A nanobody against a Desulfobulbaceae nucleic acid-binding protein

Our target was a nucleic acid-binding protein from the Desulfobulbaceae, or possibly one domain of it.

Target sequence: MQLLFTCPVRQESFFSEDFQVTDNHGIALDEHGHKYLDARVRLTSPCPLCGEHHAYHAAELSCPFTAQTTPATN

Starting nanobody: QVQLQESGGGLVQPGGSLRLSCAASGDTSYIYAMGWYRQAPGHQRELVAVKALFGGFYYTESVKGRFTISRDNARKMVYLQMNSLKPEDTAVYYCNAQDPLALLYGGDDFAYWGQGTQVTVSS

The site on the target spanned several strands, including K35 to L37, a short helix from A58 to E60, and the loop from L61 through F65. Residues are numbered sequentially along each chain, without antibody numbering. Every swap was made in the binder, on the best design so far, which we'll call the working design. All structures and outcomes here are computed predictions, unverified by measurement.

1. With F54R in CDR2 and G106R in CDR3, predicted binding was comparable. Binder F54 had rested against target D30 and A59. The arginine kept A59 and added a backbone hydrogen bond to it, but formed no salt bridge with D30. Binder R106 found no steady partner. We kept the starting design.

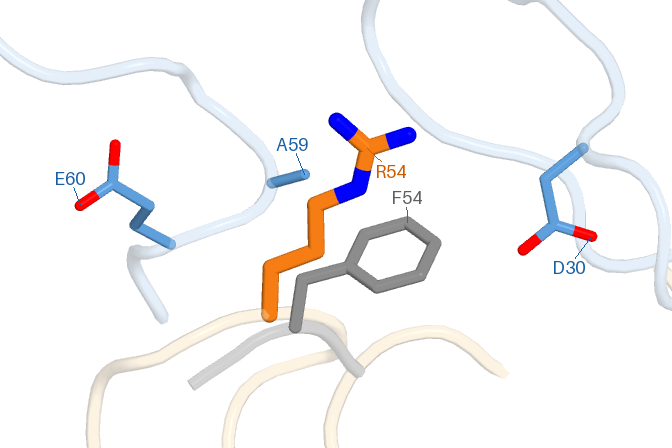
F54R near target D30, A59 and E60, with the old side chain gray, the new one orange and target residues blue. Only one of the repeated predictions is pictured each time, with dashes for its possible hydrogen bonds; only those that persist from model to model count as bonds in the text.

2. Swapped into the working design, P100G and L104F in CDR3 impaired predicted binding. The proline had lain against target I27, K35 and Y36, and the leucine against target V21 and L37. The variant could not be placed reliably, so we can only suspect a floppier loop or an oversized ring. Both swaps were dropped.

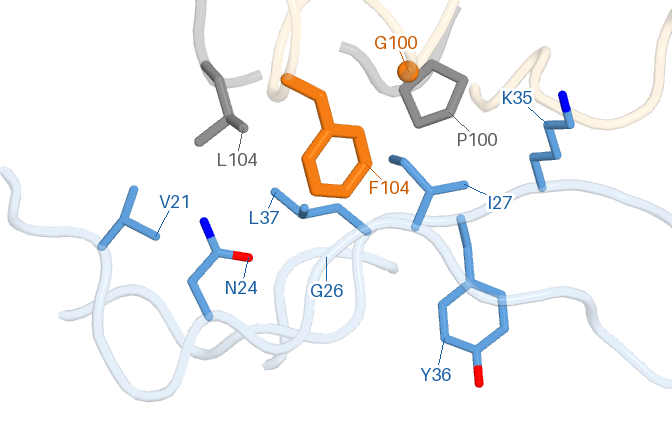
L104F and P100G laid onto the earlier pose, near target V21, I27, K35, Y36 and L37.

3. The mutant with A52V in CDR2 and A111Y in CDR3 looked like an improvement in predicted binding. Neither alanine had offered the target much. Valine now nestled against target E60 and L61, while tyrosine met target P64 and T66 and hydrogen-bonded to the backbone from C63 to F65. Either could have helped by filling unused space. This became the working design.

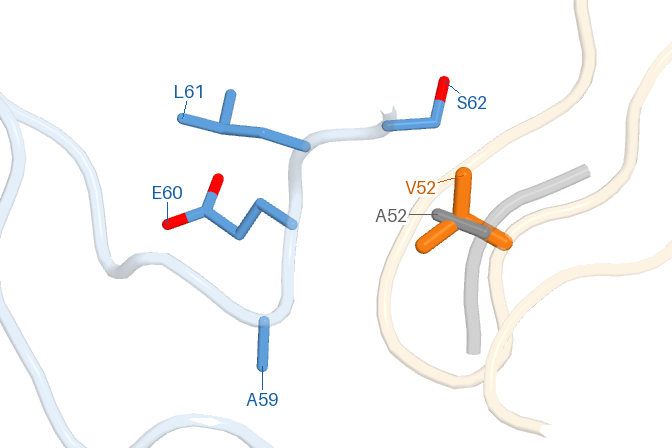
A52V beside target A59, E60, L61 and S62.

4. In the modelled complex, the variant with Y58I in CDR2 and D108R in CDR3 bound about as favorably as the working design. Isoleucine kept the tyrosine's contact with target L4 but lost F15. The aspartate had only grazed the target, and arginine made no lasting contact. Neither swap was kept.

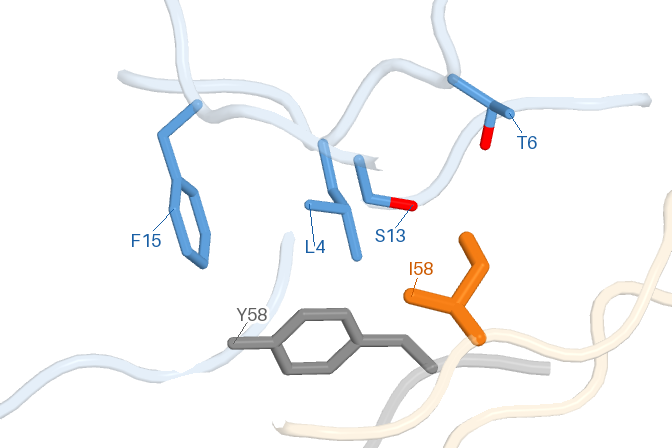
Y58I near target L4, T6, S13 and F15.

5. With Q98F, G106K, D108E and Y111F, all in CDR3, predicted binding was poorer. Binder Q98 and Y111 had both hydrogen-bonded to the backbone at target C63, and phenylalanine has no polar group to offer there. Positions 106 and 108 had been peripheral. Lost hydrogen bonds are a plausible cause, but with four swaps and no trustworthy pose we couldn't assign blame. The working design stayed.

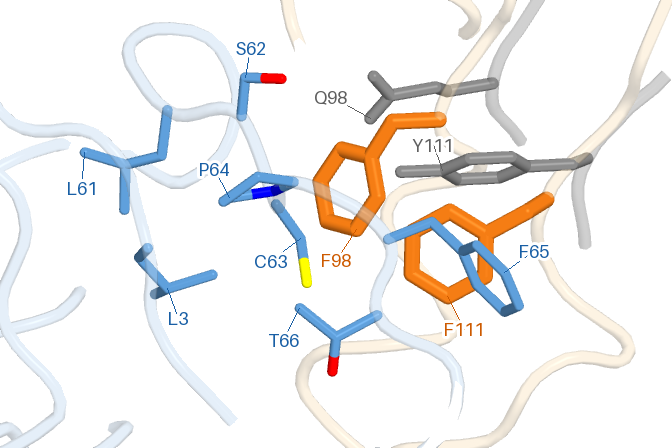
Y111F and Q98F beside target L3 and L61 through T66.

6. Swapped in alone, Y58H left predicted binding essentially unchanged. The smaller CDR2 ring still touched target L4 and exchanged F15 for S13, suggesting that this strand surface did not require tyrosine. The swap was not adopted here.

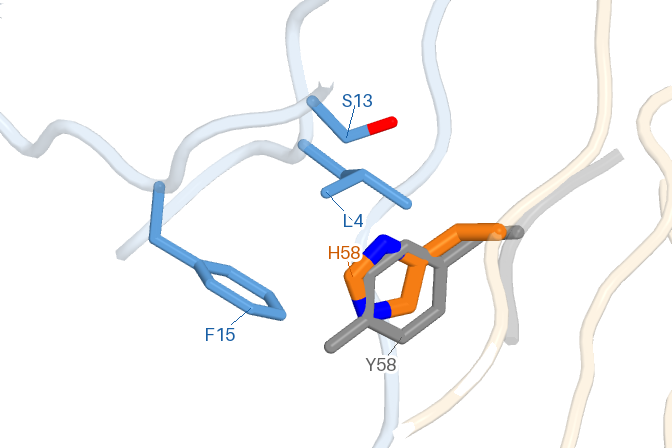
Y58H near target L4, S13 and F15.

7. Honestly, the Y32N mutant looked like a step forward in predicted binding. This CDR1 tyrosine had leaned on target L61 and hydrogen-bonded to its backbone. Asparagine kept the bond without the bulk, and binder Q98 settled against target S62 and C63. Perhaps the smaller residue let that loop sit more comfortably. This single swap earned the credit and was carried forward.

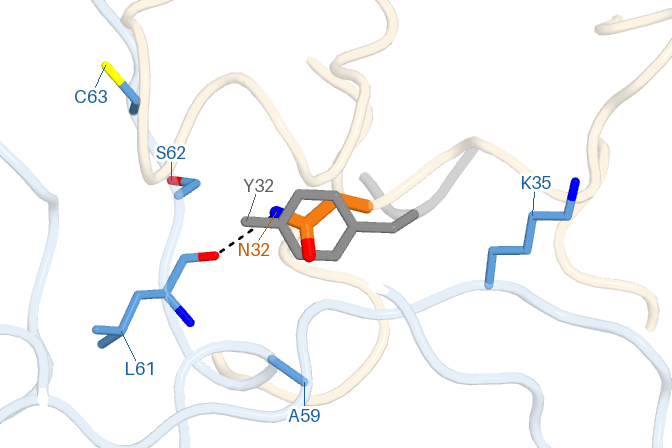
Y32N near target K35, A59, L61, S62 and C63.

8. In the modelled complex, the variant with F54R in CDR2 and Q98E in CDR3 bound far more favorably than the working design. Where phenylalanine had touched target H34 and A59, arginine now lay along Y36 and A59 and formed a salt bridge with target D30. Glutamate kept the glutamine's contacts and added a hydrogen bond to target S62. Recall that F54R made no such bridge in design 1, so its value probably depended on its surroundings, and we can't separate it from Q98E. Both joined the working design.

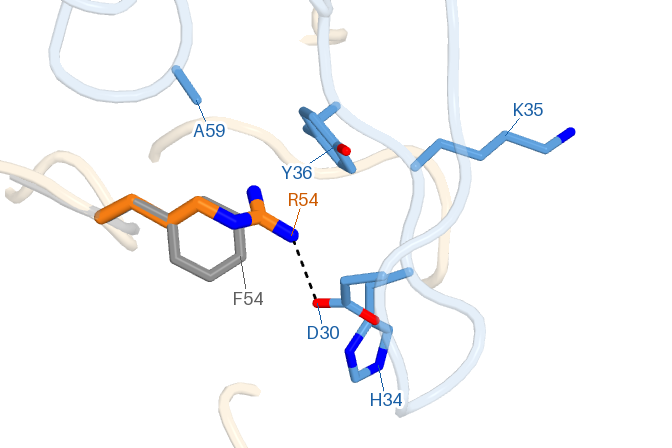
F54R near target D30, H34, K35, Y36 and A59.

9. With V52T and G56E in CDR2, predicted binding was far poorer. Valine had sat against target E60, L61 and S62, while glycine scarcely reached the target. The binder now adopted a different pose, with threonine on target I27 and L29, and glutamate on target A28 and L29. A hydroxyl in the valine's place, or a new negative charge near target E60, may have disfavored the original fit. We discarded both.

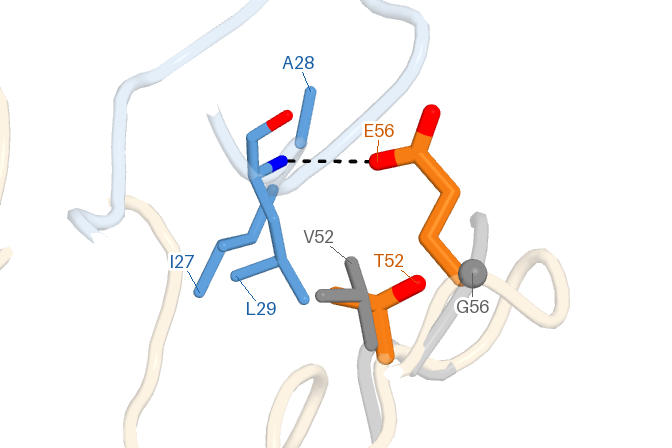
V52T and G56E near target I27, A28 and L29, with the old binder laid onto the new pose.

10. Swapped into the working design, R54L in CDR2 and Y105L in CDR3 severely impaired predicted binding. Leucine at 54 retained only target A59, giving up Y36 and the salt bridge to target D30. Binder Y105 had merely brushed target M1, and its replacement held nothing steadily. The lost arginine was the likelier cause, though it wasn't isolated. Neither swap was retained.

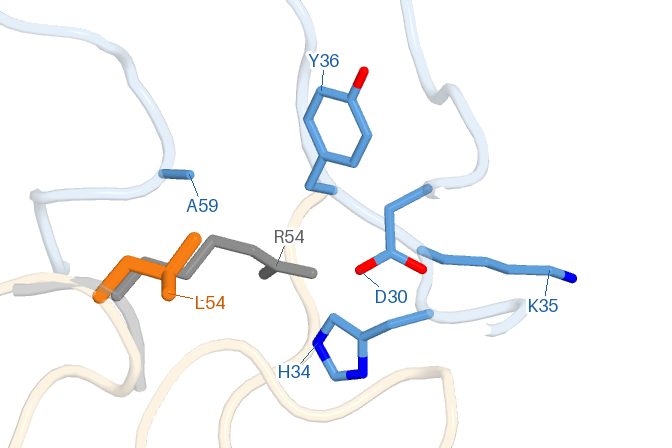
R54L near target D30, H34, K35, Y36 and A59.

11. The mutant with Y30W in CDR1, F57T and Y58H in CDR2, and P100V in CDR3 looked like a gain in predicted binding. Tryptophan gave up a hydrogen bond to target K35 but covered both K35 and I27, and binder S29 gained a bond to K35. Valine extended the proline's contact with target Y36 to I27 and L37, a largely hydrophobic patch. Position 57 lost its backbone hydrogen bond to target S13, while histidine gained a bond to that serine. Since Y58H alone had been neutral earlier, the benefit may have come from the other swaps or the combination. All four went forward.

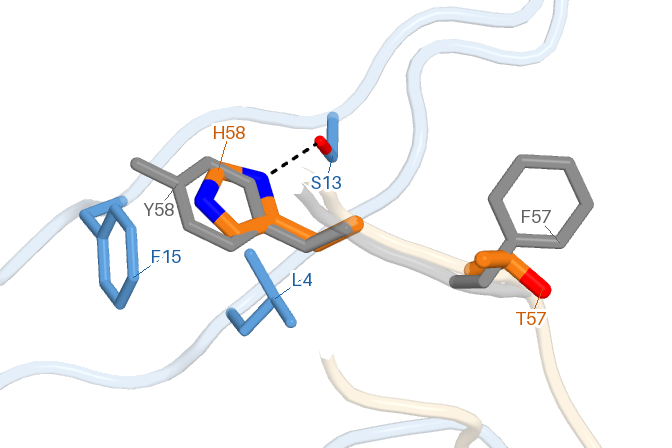
Y58H and F57T near target L4, S13 and F15.

12. In the modelled complex, the variant with S29E in CDR1 and G106M in CDR3 bound about as well as the working design. Glutamate preserved the backbone pairing with target K35 but lost the serine's additional hydrogen bond. Methionine reached target M1, L3 and F19, far more than glycine had. The effects may have cancelled, or both been small. We kept neither.

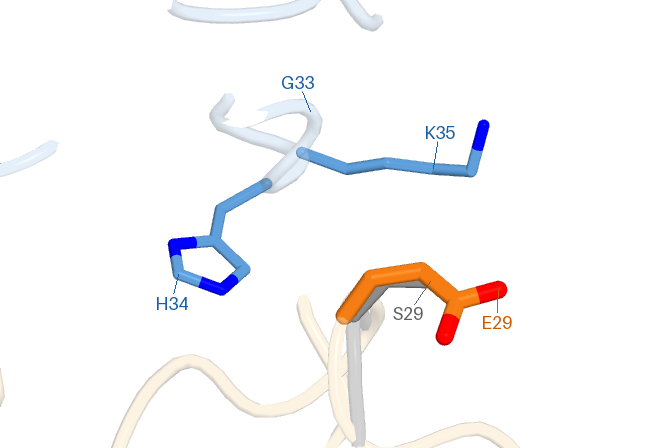
S29E beside target G33, H34 and K35.

13. With V52Y alone, predicted binding was far poorer. The CDR2 tyrosine kept the valine's contacts with target E60, L61 and S62, and even added L4. Elsewhere, though, binder S29, H58 and V100 lost contact with target H34, F15 and I27, respectively. The large ring probably pushed the interface out of its fit, so valine stayed.

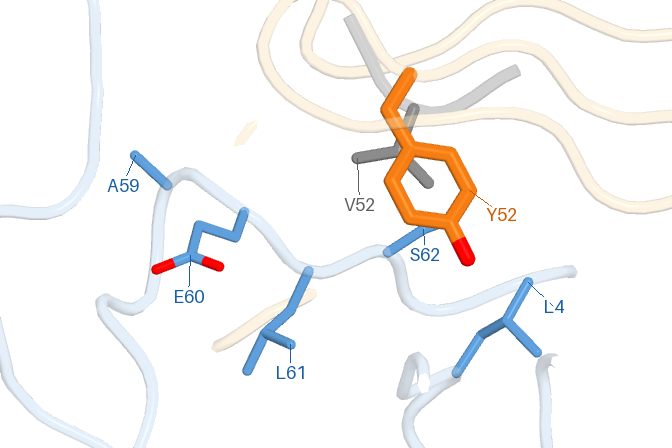
V52Y near target L4 and A59 through S62.

14. Swapped into the working design, W30S in CDR1 and E98P in CDR3 sharply impaired predicted binding. Serine lost the tryptophan's coverage of target I27 and hardly reached K35. Proline lost the glutamate's hydrogen bonds to target S62 and C63. Either loss could explain the result, and both swaps were rejected.

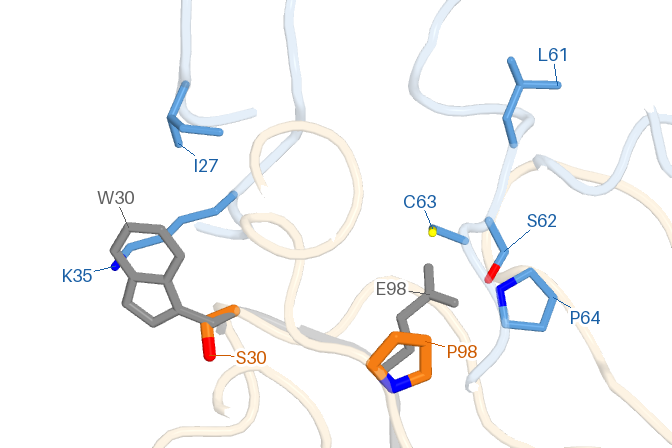
E98P and W30S near target I27, K35 and L61 through P64.

15. The mutant with V52K and G55L in CDR2, plus A102G and D108K in CDR3, looked like a large step backward in predicted binding. Lysine at 52 kept the valine's partners and hydrogen-bonded to the backbone of target E60, but binder E98 lost its bond to target S62. Position 108 let go of target F65, while 55 and 102 remained marginal. Crowding at 52 would fit design 13, although four swaps left the cause open. None was kept.

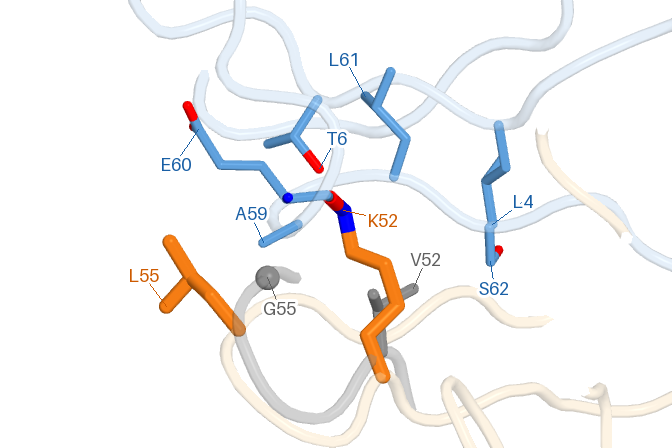
V52K and G55L near target L4, T6 and A59 through S62.

16. In the modelled complex, the variant with S29T in CDR1 and L101Y in CDR3 roughly matched the working design. Threonine preserved the serine's hydrogen bonds to target K35 and also touched G33. Tyrosine rested on target I27, just as leucine had. With the same jobs being done, the working design stood.

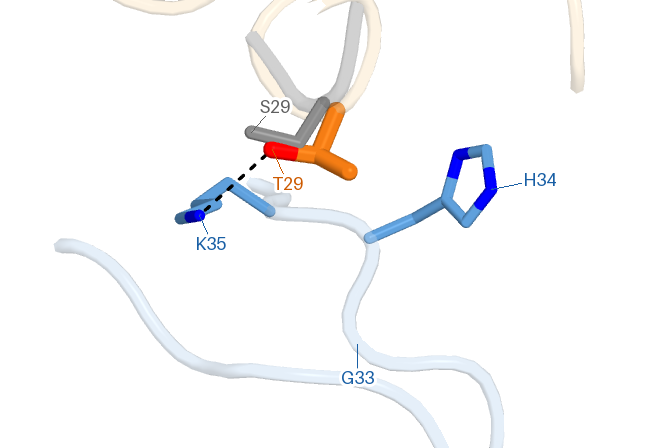
S29T beside target G33, H34 and K35.

17. With Y105F in CDR3, predicted binding was comparable. Both rings only skimmed target M1, so the hydroxyl apparently contributed little. We kept the tyrosine.

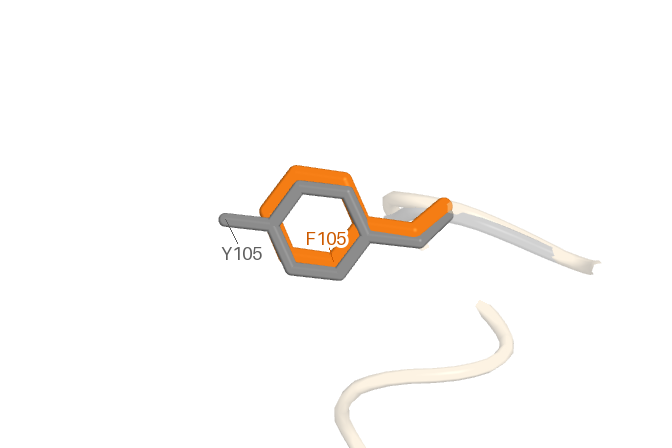
Y105F, with no target residue close enough to be drawn.

The best overall was design 11, carrying Y30W, Y32N, A52V, F54R, F57T, Y58H, Q98E, P100V and A111Y. It had a confidently modelled interface and was predicted to bind far better than the start.

Final sequence: QVQLQESGGGLVQPGGSLRLSCAASGDTSWINAMGWYRQAPGHQRELVAVKVLRGGTHYTESVKGRFTISRDNARKMVYLQMNSLKPEDTAVYYCNAEDVLALLYGGDDFYYWGQGTQVTVSS

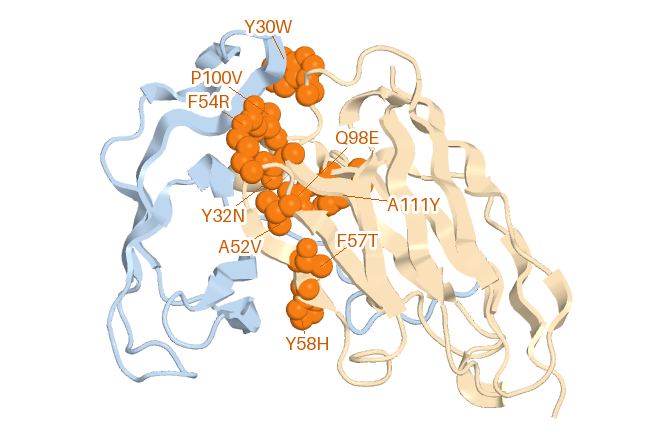
The whole final complex, with the target pale blue, the binder pale orange and side chains that differ from the start as orange spheres.

So what does this target want? Along its L61 to F65 loop, the predictions favored hydrogen-bonding side chains on the binder: a compact asparagine at 32, glutamate at 98 and tyrosine at 111, with framework Y37 and W113 against target F65. They favored a small hydrophobic valine at binder position 52, and arginine at 54, placed to pair with target D30. Around target I27 and K35 to L37, they favored hydrophobic cover from binder W30, V100 and the CDR3 leucines, with backbone pairing from position 29. Apart from N32, these preferred swaps arrived in combinations, so their individual shares remain uncertain.

Binder positions 29, 58, 101, 106 and 108 tolerated some substitutions, and 105 accepted another aromatic ring. The predictions argued most clearly against bulk at 52. They also disfavored designs that removed the salt bridge at 54, shrank 30, put glycine at 100, or stripped the polar groups from 98 and 111.